# Side-chain swaps in a minibinder against a PAS domain-containing protein

The target was a PAS domain-containing protein from Planctomycetia.

Target sequence (possibly a single domain): MTESLLLDPDDVLATAPEAFRRVWRSGLDQPGFALLRLARKVNSRELRHAMVEMVTAFPVAFVPERFGRFDQQVSSKFHRDGAPPASLLVLGYEPTRVRSRFWIADATAAAVRAGVALIEYLAAHNPMFPAGEAELAPFITEVRLPHGESFIVVVNNSQLPFDPGTGNPLGVLHKAVIESPDPTGRRVINSVGFTPHKEGVSGLPPAELERFLARDDLD

Starting minibinder sequence: MTKTLTFKGVDEDDIDENNPFDVDLEDYIDDDDLDDLEELEDVYESDETGIKIQYWMDERGDLVVEYRV

The two are predicted to dock like this:
């Protein structure tokens, strides 16, 4: 089980290098995700600032391509969020009474063990169905979420094959299960999708980032 | 190039692993996206290996379909 990291929202540089190494992996010896606990209580805007500031401190330049802030109380299947093939997903969770569980599936590692490209593996073993999830079982890790606290989960959301010569970022899938939805409460997730900044790849305009950082409303 | 369509309100128990398009997906998508749905259906008919299309049920409970044209 991969231990969580402690993120000081007033000093993200202290943790950003290790978060990056775990998440933006090019080898299967890193988990492809990280759970970050906050060193102090934060409000929603502080949480969103810490999410973005941490990524800004990474040694690879990223641009945001997707923002979200929503009440999420529906269980999912293993998936990646829709994104470019090289994709970093940052999920900032606000405190909630809604209990949930979260898993990571290393489908890239599963494809490598099977000797096929990741896309071919997922076509044959789609984990939204029980048989596909069962195939992934040896590669599934539960992420133990700190109930009632703010936290951040950072996920390599890429869908690229393992290729030792190119150093592709190697993604994982994620799944959340909501134990008991609470229509009188909320389970707020702040979501940012990032992709590497490359020639010809523009992120969303700075105004979209400013709106995400300042908003109070939900999607 | 990769395109994405999102279908809202699909019951995951109605999706057939062997033929996800048995569900009338046009019922779950905005009329403005029907041309893209037609394109997706054409890709499905031509995709012999199944590698041009990937679909999931995401954390919002939506069916998300990525496809390559």
């Amino acid at each position: 089980m991969t231990e969580s990291l402690l993120l000081d929202p007033d000093d993200v540089l202290a943790t950003a290098p290790e978060a990056f190494r775990r998440v933006w992996r090019s080898g299967l010896d890193q988990p492809g995700f990280a759970l970050l606990r906050l060193a102090r209580k934060v409000n929603s805007r502080e949480l969103r600032h810490a999410m973005v500031e941490m990524v800004t401190a990474f040694p690879v330049a990223f641009v945001p391509e997707r923002f979200g802030r929503f009440d999420q109380q529906v269980s999912s299947k293993f998936h990646r969020d829709g994104a470019p093939p090289a994709s970093l997903l940052v999920l900032g969770y606000e405190p909630t009474r809604v209990r949930s569980r979260f898993w990571i599936a290393d489908a890239t590692a599963a494809a490598v063990r099977a000797g096929v490209a990741l896309i071919e593996y997922l076509a044959a073993h789609n984990p939204m169905f029980p048989a596909g999830e069962a195939e992934l079982a040896p590669f599934i890790t539960e992420v133990r979420l700190p109930h009632g606290e703010s936290f951040i989960v950072v996920v390599n959301n890429s869908q690229l094959p393992f290729d030792p010569g190119t150093g592709n970022p190697l993604g994982v899938l994620h799944k959340a299960v909501i134990e008991s939805p609470d229509p009188t409460g909320r389970r707020v997730i702040n979501s940012v999708g990032f992709t590497p900044h490359k020639e010809g790849v523009s992120g969303l305009p700075p105004a979209e980032l400013e709106r995400f950082l300042a908003r109070d409303d939900l999607d | 190039m990769t395109k994405t369509l999102t279908f809202k309100g699909v019951d995951e128990d109605d999706i057939d692993e062997n033929n996800p398009f048995d569900v009338d997906l046009e019922d779950y998508i905005d009329d403005d996206d029907l041309d893209d749905l037609e394109e997706l259906e054409d890709v499905y008919e031509s995709d012999e290996t199944g590698i041009k299309i990937q679909y999931w049920m995401d954390e919002r409970g939506d069916l998300v379909v990525e496809y390559r044209v």

Every structure and binding outcome described here came from computation, and none from experiment.

(1) The first mutant carried the binder swaps I51K+E66A. In the starting design, loop residue I51 rested against target I119 and E120, and E66 on strand 3 formed a salt bridge with target R80. The pair was strongly disfavored by the calculation, and the starting sequence remained the working design. The mutant could not be placed reliably on the target. Removing the acidic partner of R80 was a plausible cause, although the two swaps were not separated.

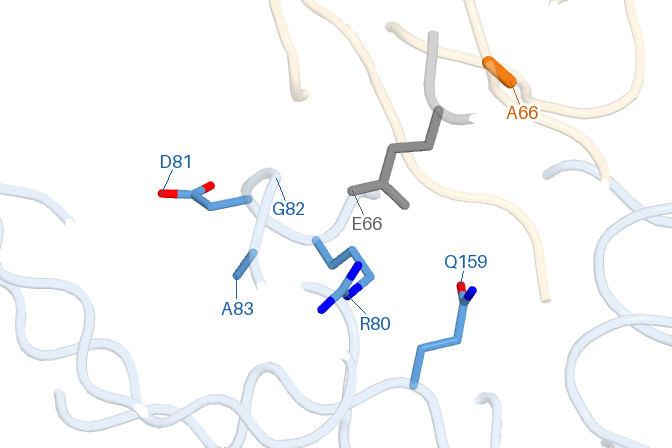
E66A overlaid on the earlier pose, with the old side chain in gray, the new one in orange, and target residues including R80 and Q159 in blue. Each close-up shows one of several predicted models, with close polar atoms joined by dashes; the discussion ignores those that don't recur across predictions.

(2) Y55F+E59S altered strand 2 and the following loop. Y55 had made a backbone hydrogen bond to target N126 and lain against M128 and F129. E59 had bonded through its backbone to target Q72 and touched Q72 and H79, close to the similarly charged D81. The modelled interaction was essentially unchanged, and neither swap was kept. Both backbone bonds survived while the packing was lost, suggesting that the main chain supplied much of what these positions contributed.

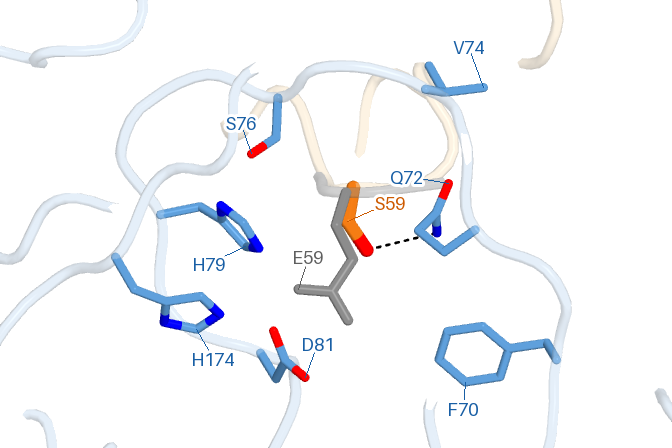
E59S, with target residues including F70, Q72, H79 and D81.

(3) Y55Q alone replaced the ring that lay against target M128 and F129 with a flexible, polar amide. The calculation showed no clear preference, so the working design stayed as it was. Q55 lost those nonpolar contacts but retained the backbone bond to target N126. An aromatic ring at position 55 therefore appeared dispensable in this setting.

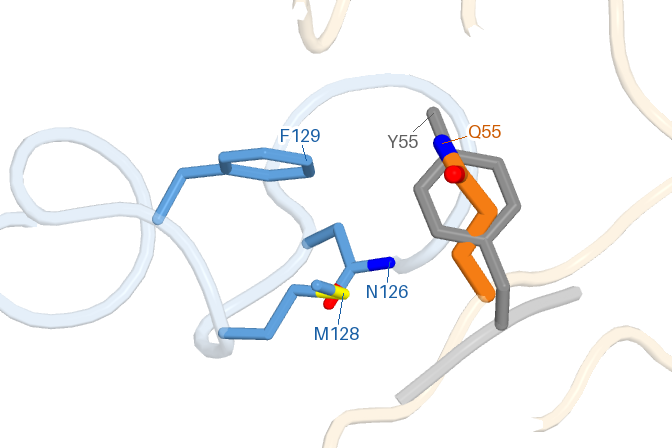
Y55Q beside target N126, M128 and F129.

(4) Q54Y+Y55F changed neighboring residues on strand 2. Q54 had hydrogen-bonded to target Q159, while Y55 had engaged N126, M128 and F129. The modelled interaction became stronger, and this mutant became the working design. In a shifted pose, Y54 lay against target L122, A123, N126 and Q159, and F55 preserved the contacts of the tyrosine it replaced. Binder E59 gained a salt bridge to target R66 and a hydrogen bond to the G82 backbone, while some packing was lost, including that of I51 against target I119. The broad ring at position 54 may have covered the target's helical surface better than glutamine, but neither swap was tested alone.

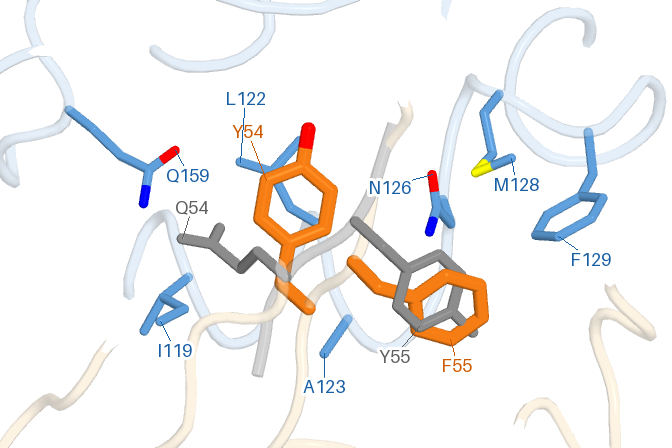
Q54Y+Y55F, with target residues including L122, A123, N126, M128, F129 and Q159.

(5) E12W+D58A removed two acidic side chains. Loop residue E12 had formed a salt bridge with target K77, whereas D58 on strand 2 had only grazed H79 and R80. The calculation disfavored the mutant, which was set aside. W12 leaned on target K77, M128 and F129, binder D13 took over the salt bridge, and A58 made little contact. Binder F55 meanwhile lost its packing against M128 and F129, so the tryptophan may have competed for a surface that was already occupied.

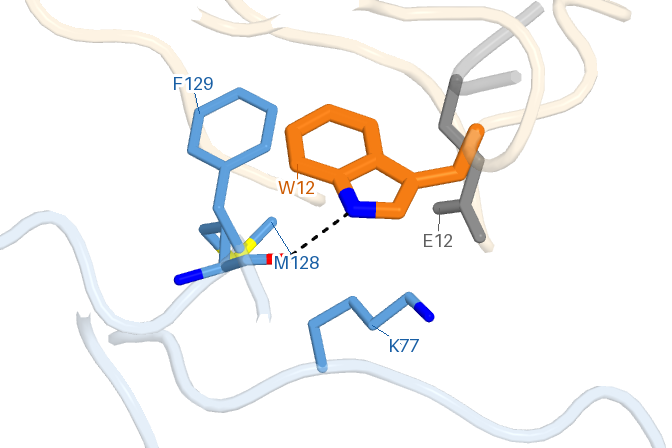
E12W near target K77, M128 and F129.

(6) F55V put a small, β-branched residue in place of the phenylalanine that covered target M128 and F129 and bonded through its backbone to N126. The modelled interaction got much weaker, and F55 was retained. No dependable pose emerged. Since glutamine had been tolerated here, loss of the ring alone was an unlikely explanation. Branching next to the backbone may have fitted poorly, or the shifted pose may have been more demanding.

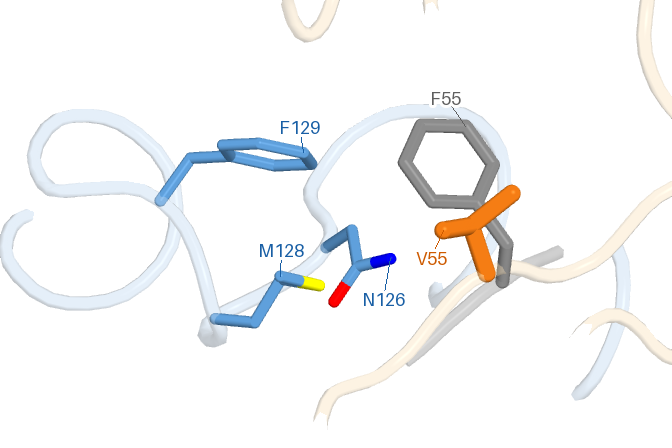
F55V, shown with target N126, M128 and F129.

(7) E17P+E59D involved two loops. E17 had touched target F129, and E59 had paired with target R66, contacted D81 and hydrogen-bonded to the G82 backbone. This combination was heavily disfavored by the calculation and was not carried forward. P17 still touched F129, D59 formed hydrogen bonds with target Q72, H79, D81 and H174, and binder D58 picked up the salt bridge to R66. These contacts did not explain the result, although proline could have strained its loop by restricting the backbone.

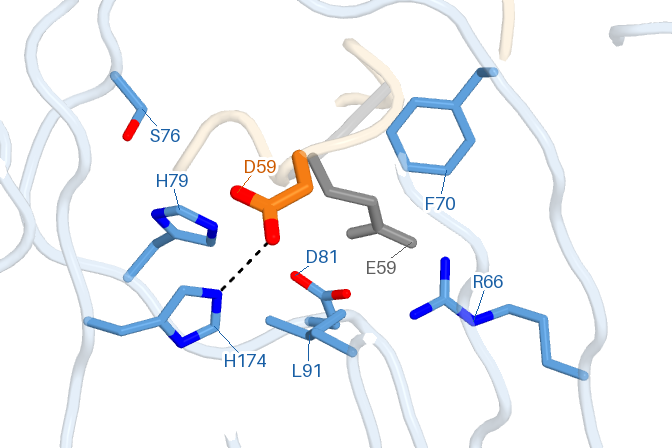
E59D, with target residues including R66, H79, D81 and H174.

(8) W56Y+E66D changed two residues facing target R80. W56 on strand 2 had lain against H79 and R80 and bonded to the R80 backbone. E66 had made a salt bridge with R80 and a hydrogen bond with target Q159. The calculation favored the mutant, and both swaps entered the working design. Y56 kept the packing and now hydrogen-bonded to the R80 side chain, while D66 kept both polar links and also nestled against R80 and Q159. Elsewhere, binder T4 bonded to the target A83 backbone, and D58 replaced E59 as the partner of target R66. Together, the smaller side chains probably allowed a closer fit around R80.

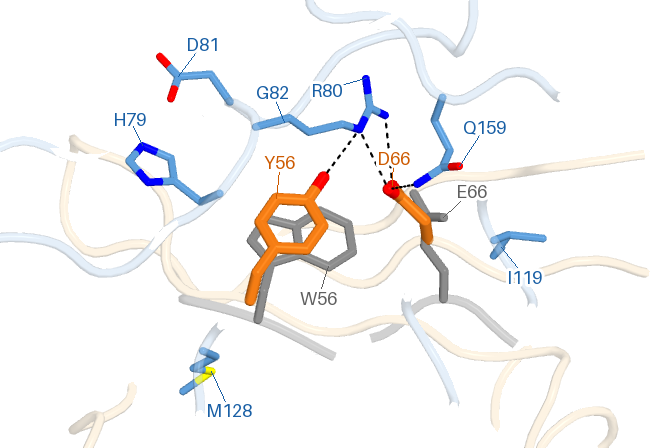
W56Y+E66D, with target residues including H79, R80 and Q159.

(9) E59D was next made alone, shortening a glutamate that now touched target Q72 and H79 and bonded to both through its backbone. The modelled interaction strengthened, and the swap was carried forward. D59 made backbone hydrogen bonds to target Q72, H79 and D81, side-chain hydrogen bonds to H79 and H174, and contacts with F70 and D81. The shorter side chain seemed to position its carboxylate well for the two histidines, outweighing the nearby negative charge of D81. The contrast with mutant 7 pointed to E17P, or to the different residues then at positions 56 and 66.

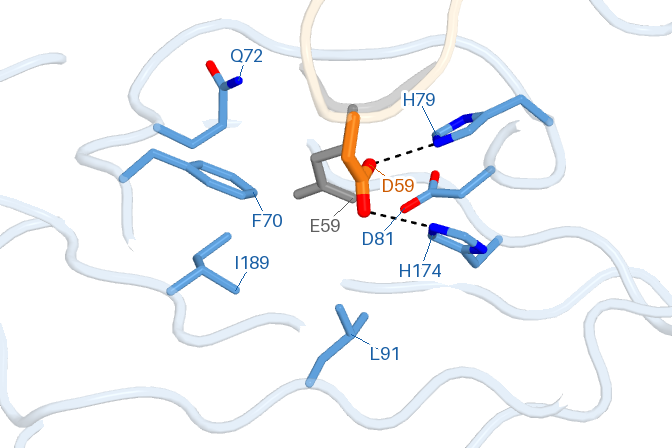
E59D among target residues including F70, Q72, H79, D81 and H174.

(10) E17D+I53K shortened the loop residue touching target F129 and put a charge on strand 2, where I53 had only brushed target A123. The result was a far weaker modelled interaction, and both swaps were dropped. D17 and K53 made much the same contacts as their predecessors. Binder I51 lost its contact with target E120, and K52 gained one. The interface offered no clear explanation, though replacing a strand-favoring isoleucine may have unsettled the binder itself.

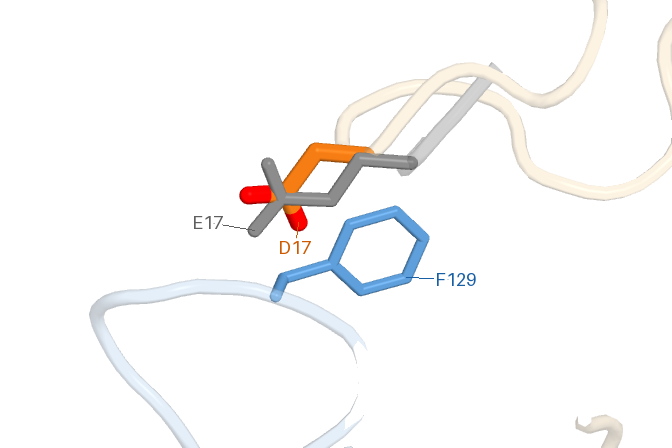
E17D next to target F129.

(11) D58S+V64I altered strands 2 and 3. D58 had formed a salt bridge with target R66, touched D81 and bonded to the backbone of G82, against which binder V64 also rested. The calculation disfavored this mutant by a wide margin, leaving the working design unchanged. S58 only skimmed target H79, and I64 contacted D81 and G82. Binder D59 also lost its hydrogen bonds to H79 and D81. Loss of the charge pair, added bulk at position 64, or both may have disturbed the neighboring polar network.

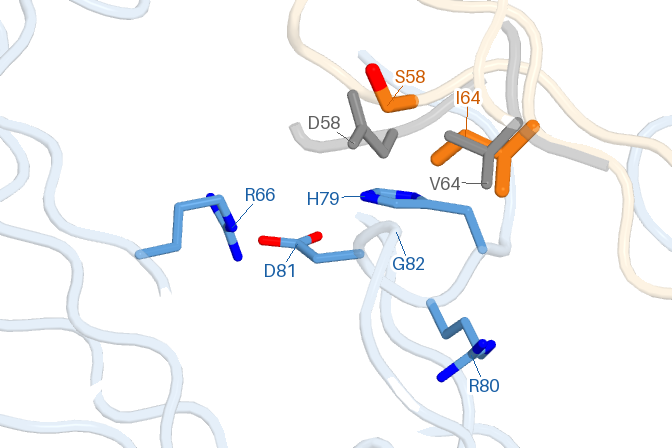
D58S+V64I, with target R66, H79, R80, D81 and G82.

(12) In E17R+R60W, the first swap reversed the charge of the residue touching target F129. The second replaced a loop arginine that paired with target D219, bonded to the F67 backbone and lay against R66 despite their like charges. The modelled interaction weakened sharply, and the mutant was discarded. Its placement was too uncertain to assign contacts. Tryptophan could not have maintained the salt bridge to D219, but the charge reversal might also have contributed.

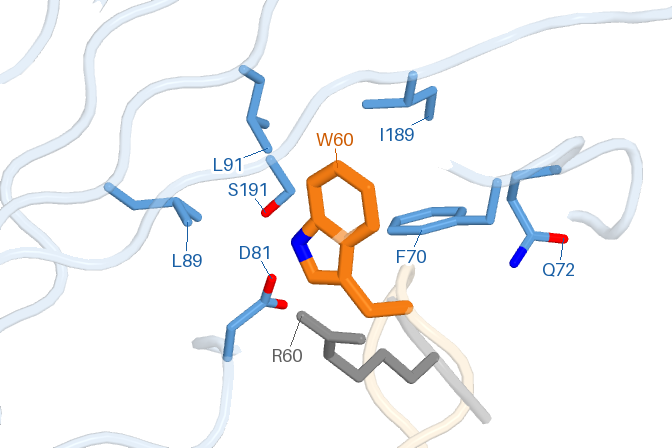
R60W overlaid on the earlier pose, with target residues including F70, Q72, D81 and L91.

(13) Y56W restored the original residue at a position where tyrosine lay against target H79 and R80 and hydrogen-bonded to the R80 side chain. The reversion was strongly disfavored by the calculation, so Y56 stayed. W56 touched the same residues but bonded to the R80 backbone instead. This single swap showed that tyrosine mattered in the working design, possibly because its hydroxyl reached the arginine side chain or its smaller ring fitted more easily.

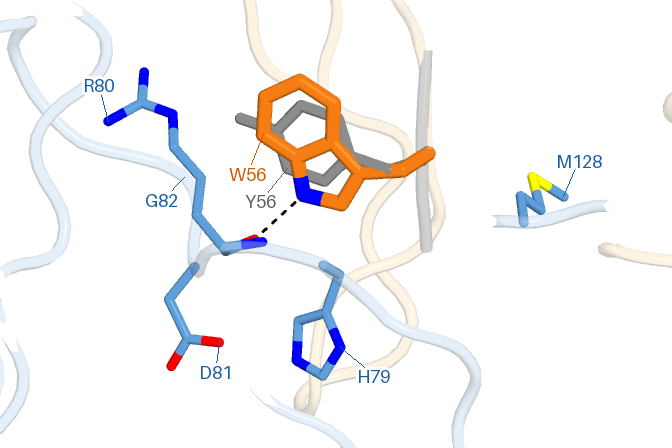
Y56W, with target residues including H79, R80 and M128.

(14) K52M+F55L introduced two aliphatic side chains. Loop residue K52 had made only glancing contact with target I119 and A123, while F55 had engaged N126, M128 and F129. The modelled interaction became far weaker, and neither swap was adopted. The pose shifted, leaving L55 without a persistent contact and M52 just within reach of target F129. Binder E12 lost its salt bridge to target K77, and both E12 and I15 left M128. This side of the interface appeared to have loosened, though either swap could have been responsible.

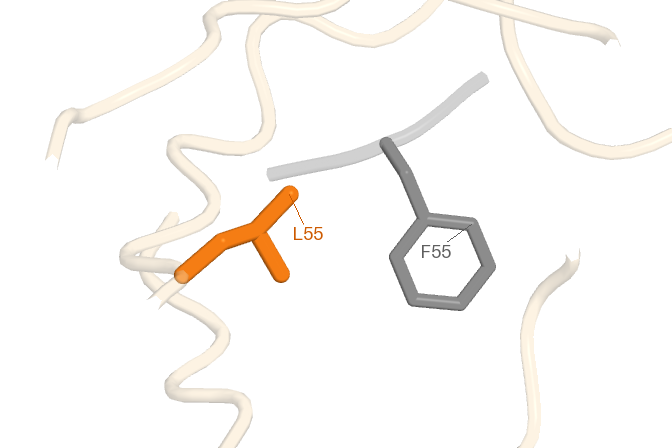
F55L with the earlier binder overlaid on the new pose and no target residue close enough to draw.

(15) D62P+V64S changed two positions on strand 3, where D62 had formed a salt bridge with target R66 and V64 had rested on G82. The calculation heavily disfavored the pair and gave no trustworthy pose, so the working design was retained. Proline removed both a charge and a backbone hydrogen-bond donor, and serine offered less nonpolar surface than valine. Either could have disrupted the strand or its fit to the target.

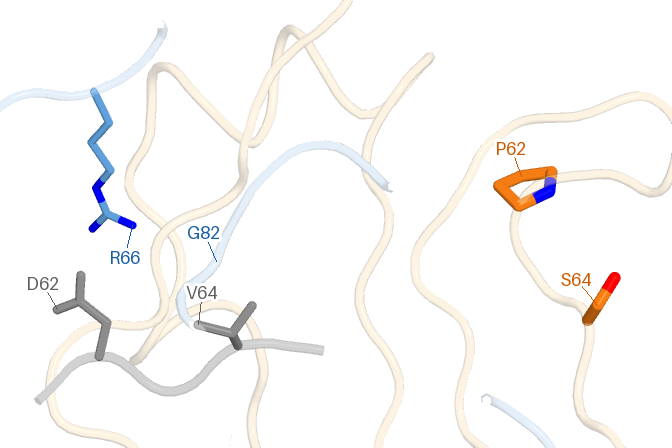
D62P+V64S overlaid on the earlier pose, with target R66 and G82.

(16) E17G removed the loop side chain that touched target F129. The modelled interaction stayed about level, and the swap was not kept. G17 had no lasting contact with the target, and binder E12 and I15 no longer touched target M128. These peripheral contacts apparently contributed little, which suggested that simply losing glutamate at position 17 had not caused the results of mutants 7, 10 and 12.

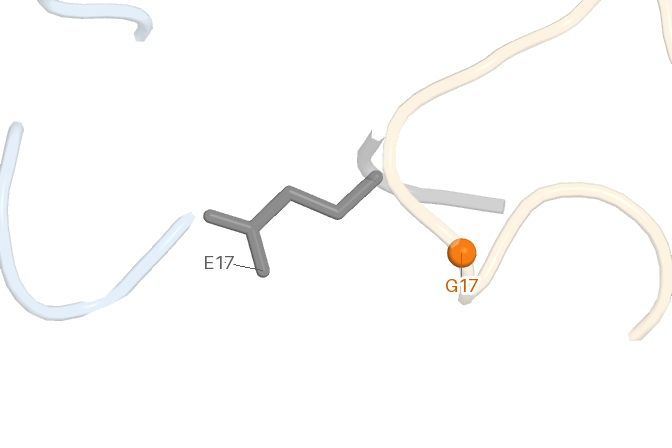
E17G with the earlier binder overlaid on the new pose and no target residue within drawing range.

(17) T49D+V65I changed a loop residue and a strand 3 residue, neither of which had consistently touched the target. The mutant was neither favored nor disfavored by the calculation, and the working design stood. D49 and I65 likewise stayed clear of the interface, which probably explained their small effect. Binder I15 again lost its contact with target M128 at no evident cost.

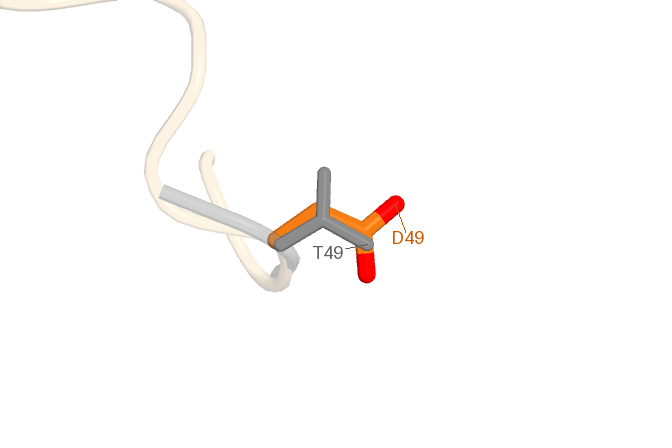
T49D, with no target residue near enough to be shown.

(18) I51K+F55L combined two previously tried swaps. I51 had rested against target E120, and F55 had covered M128 and F129 while bonding through its backbone to N126. Little changed in the strength of the modelled interaction, and the pair was not adopted. K51 added a salt bridge to E120, whereas L55 kept only the backbone bond. The new charge pair may have offset the lost packing, or both changes may have been minor. Neither swap was therefore prohibitive in every setting, despite mutants 1 and 14.

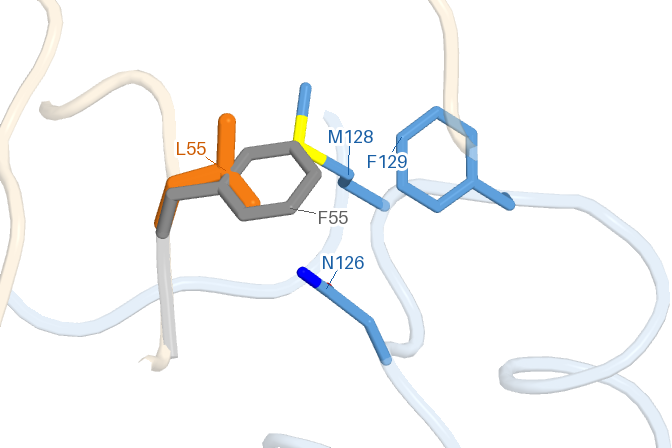
F55L beside target N126, M128 and F129.

The best design overall was mutant 9, which carried Q54Y+Y55F+W56Y+E59D+E66D. The calculation favored it far above the starting design, and its interface was predicted with confidence.

Final sequence: MTKTLTFKGVDEDDIDENNPFDVDLEDYIDDDDLDDLEELEDVYESDETGIKIYFYMDDRGDLVVDYRV

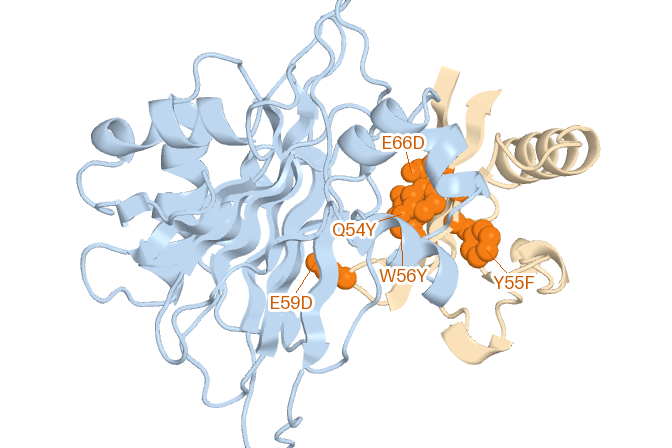
The whole final complex, with the target in pale blue, the binder in pale orange and the side chains that differ from the start as orange spheres.

Against this target, the predictions favored an interface carried by binder positions 54 to 60 and supported by strand 3. The preferred design had tyrosine at 54 against target L122 and N126, and tyrosine rather than tryptophan at 56 against H79 and R80. Position 55 supplied a backbone bond to target N126 in every tolerated variant. Phenylalanine there also covered M128 and F129, although glutamine and leucine were each accepted in one setting. Short acidic side chains suited the polar surface, with aspartate at 59 reaching target H79 and H174, aspartates at 58 and 62 pairing with R66, and aspartate at 66 engaging R80 and Q159.

The clearest things to avoid, according to the predictions, were valine at 55 and a return to tryptophan at 56. Paired swaps also argued, less conclusively, against removing the charges at 58, 60, 62 or 66, replacing I53 or V64, placing tryptophan at 12, and introducing proline at 17 or 62.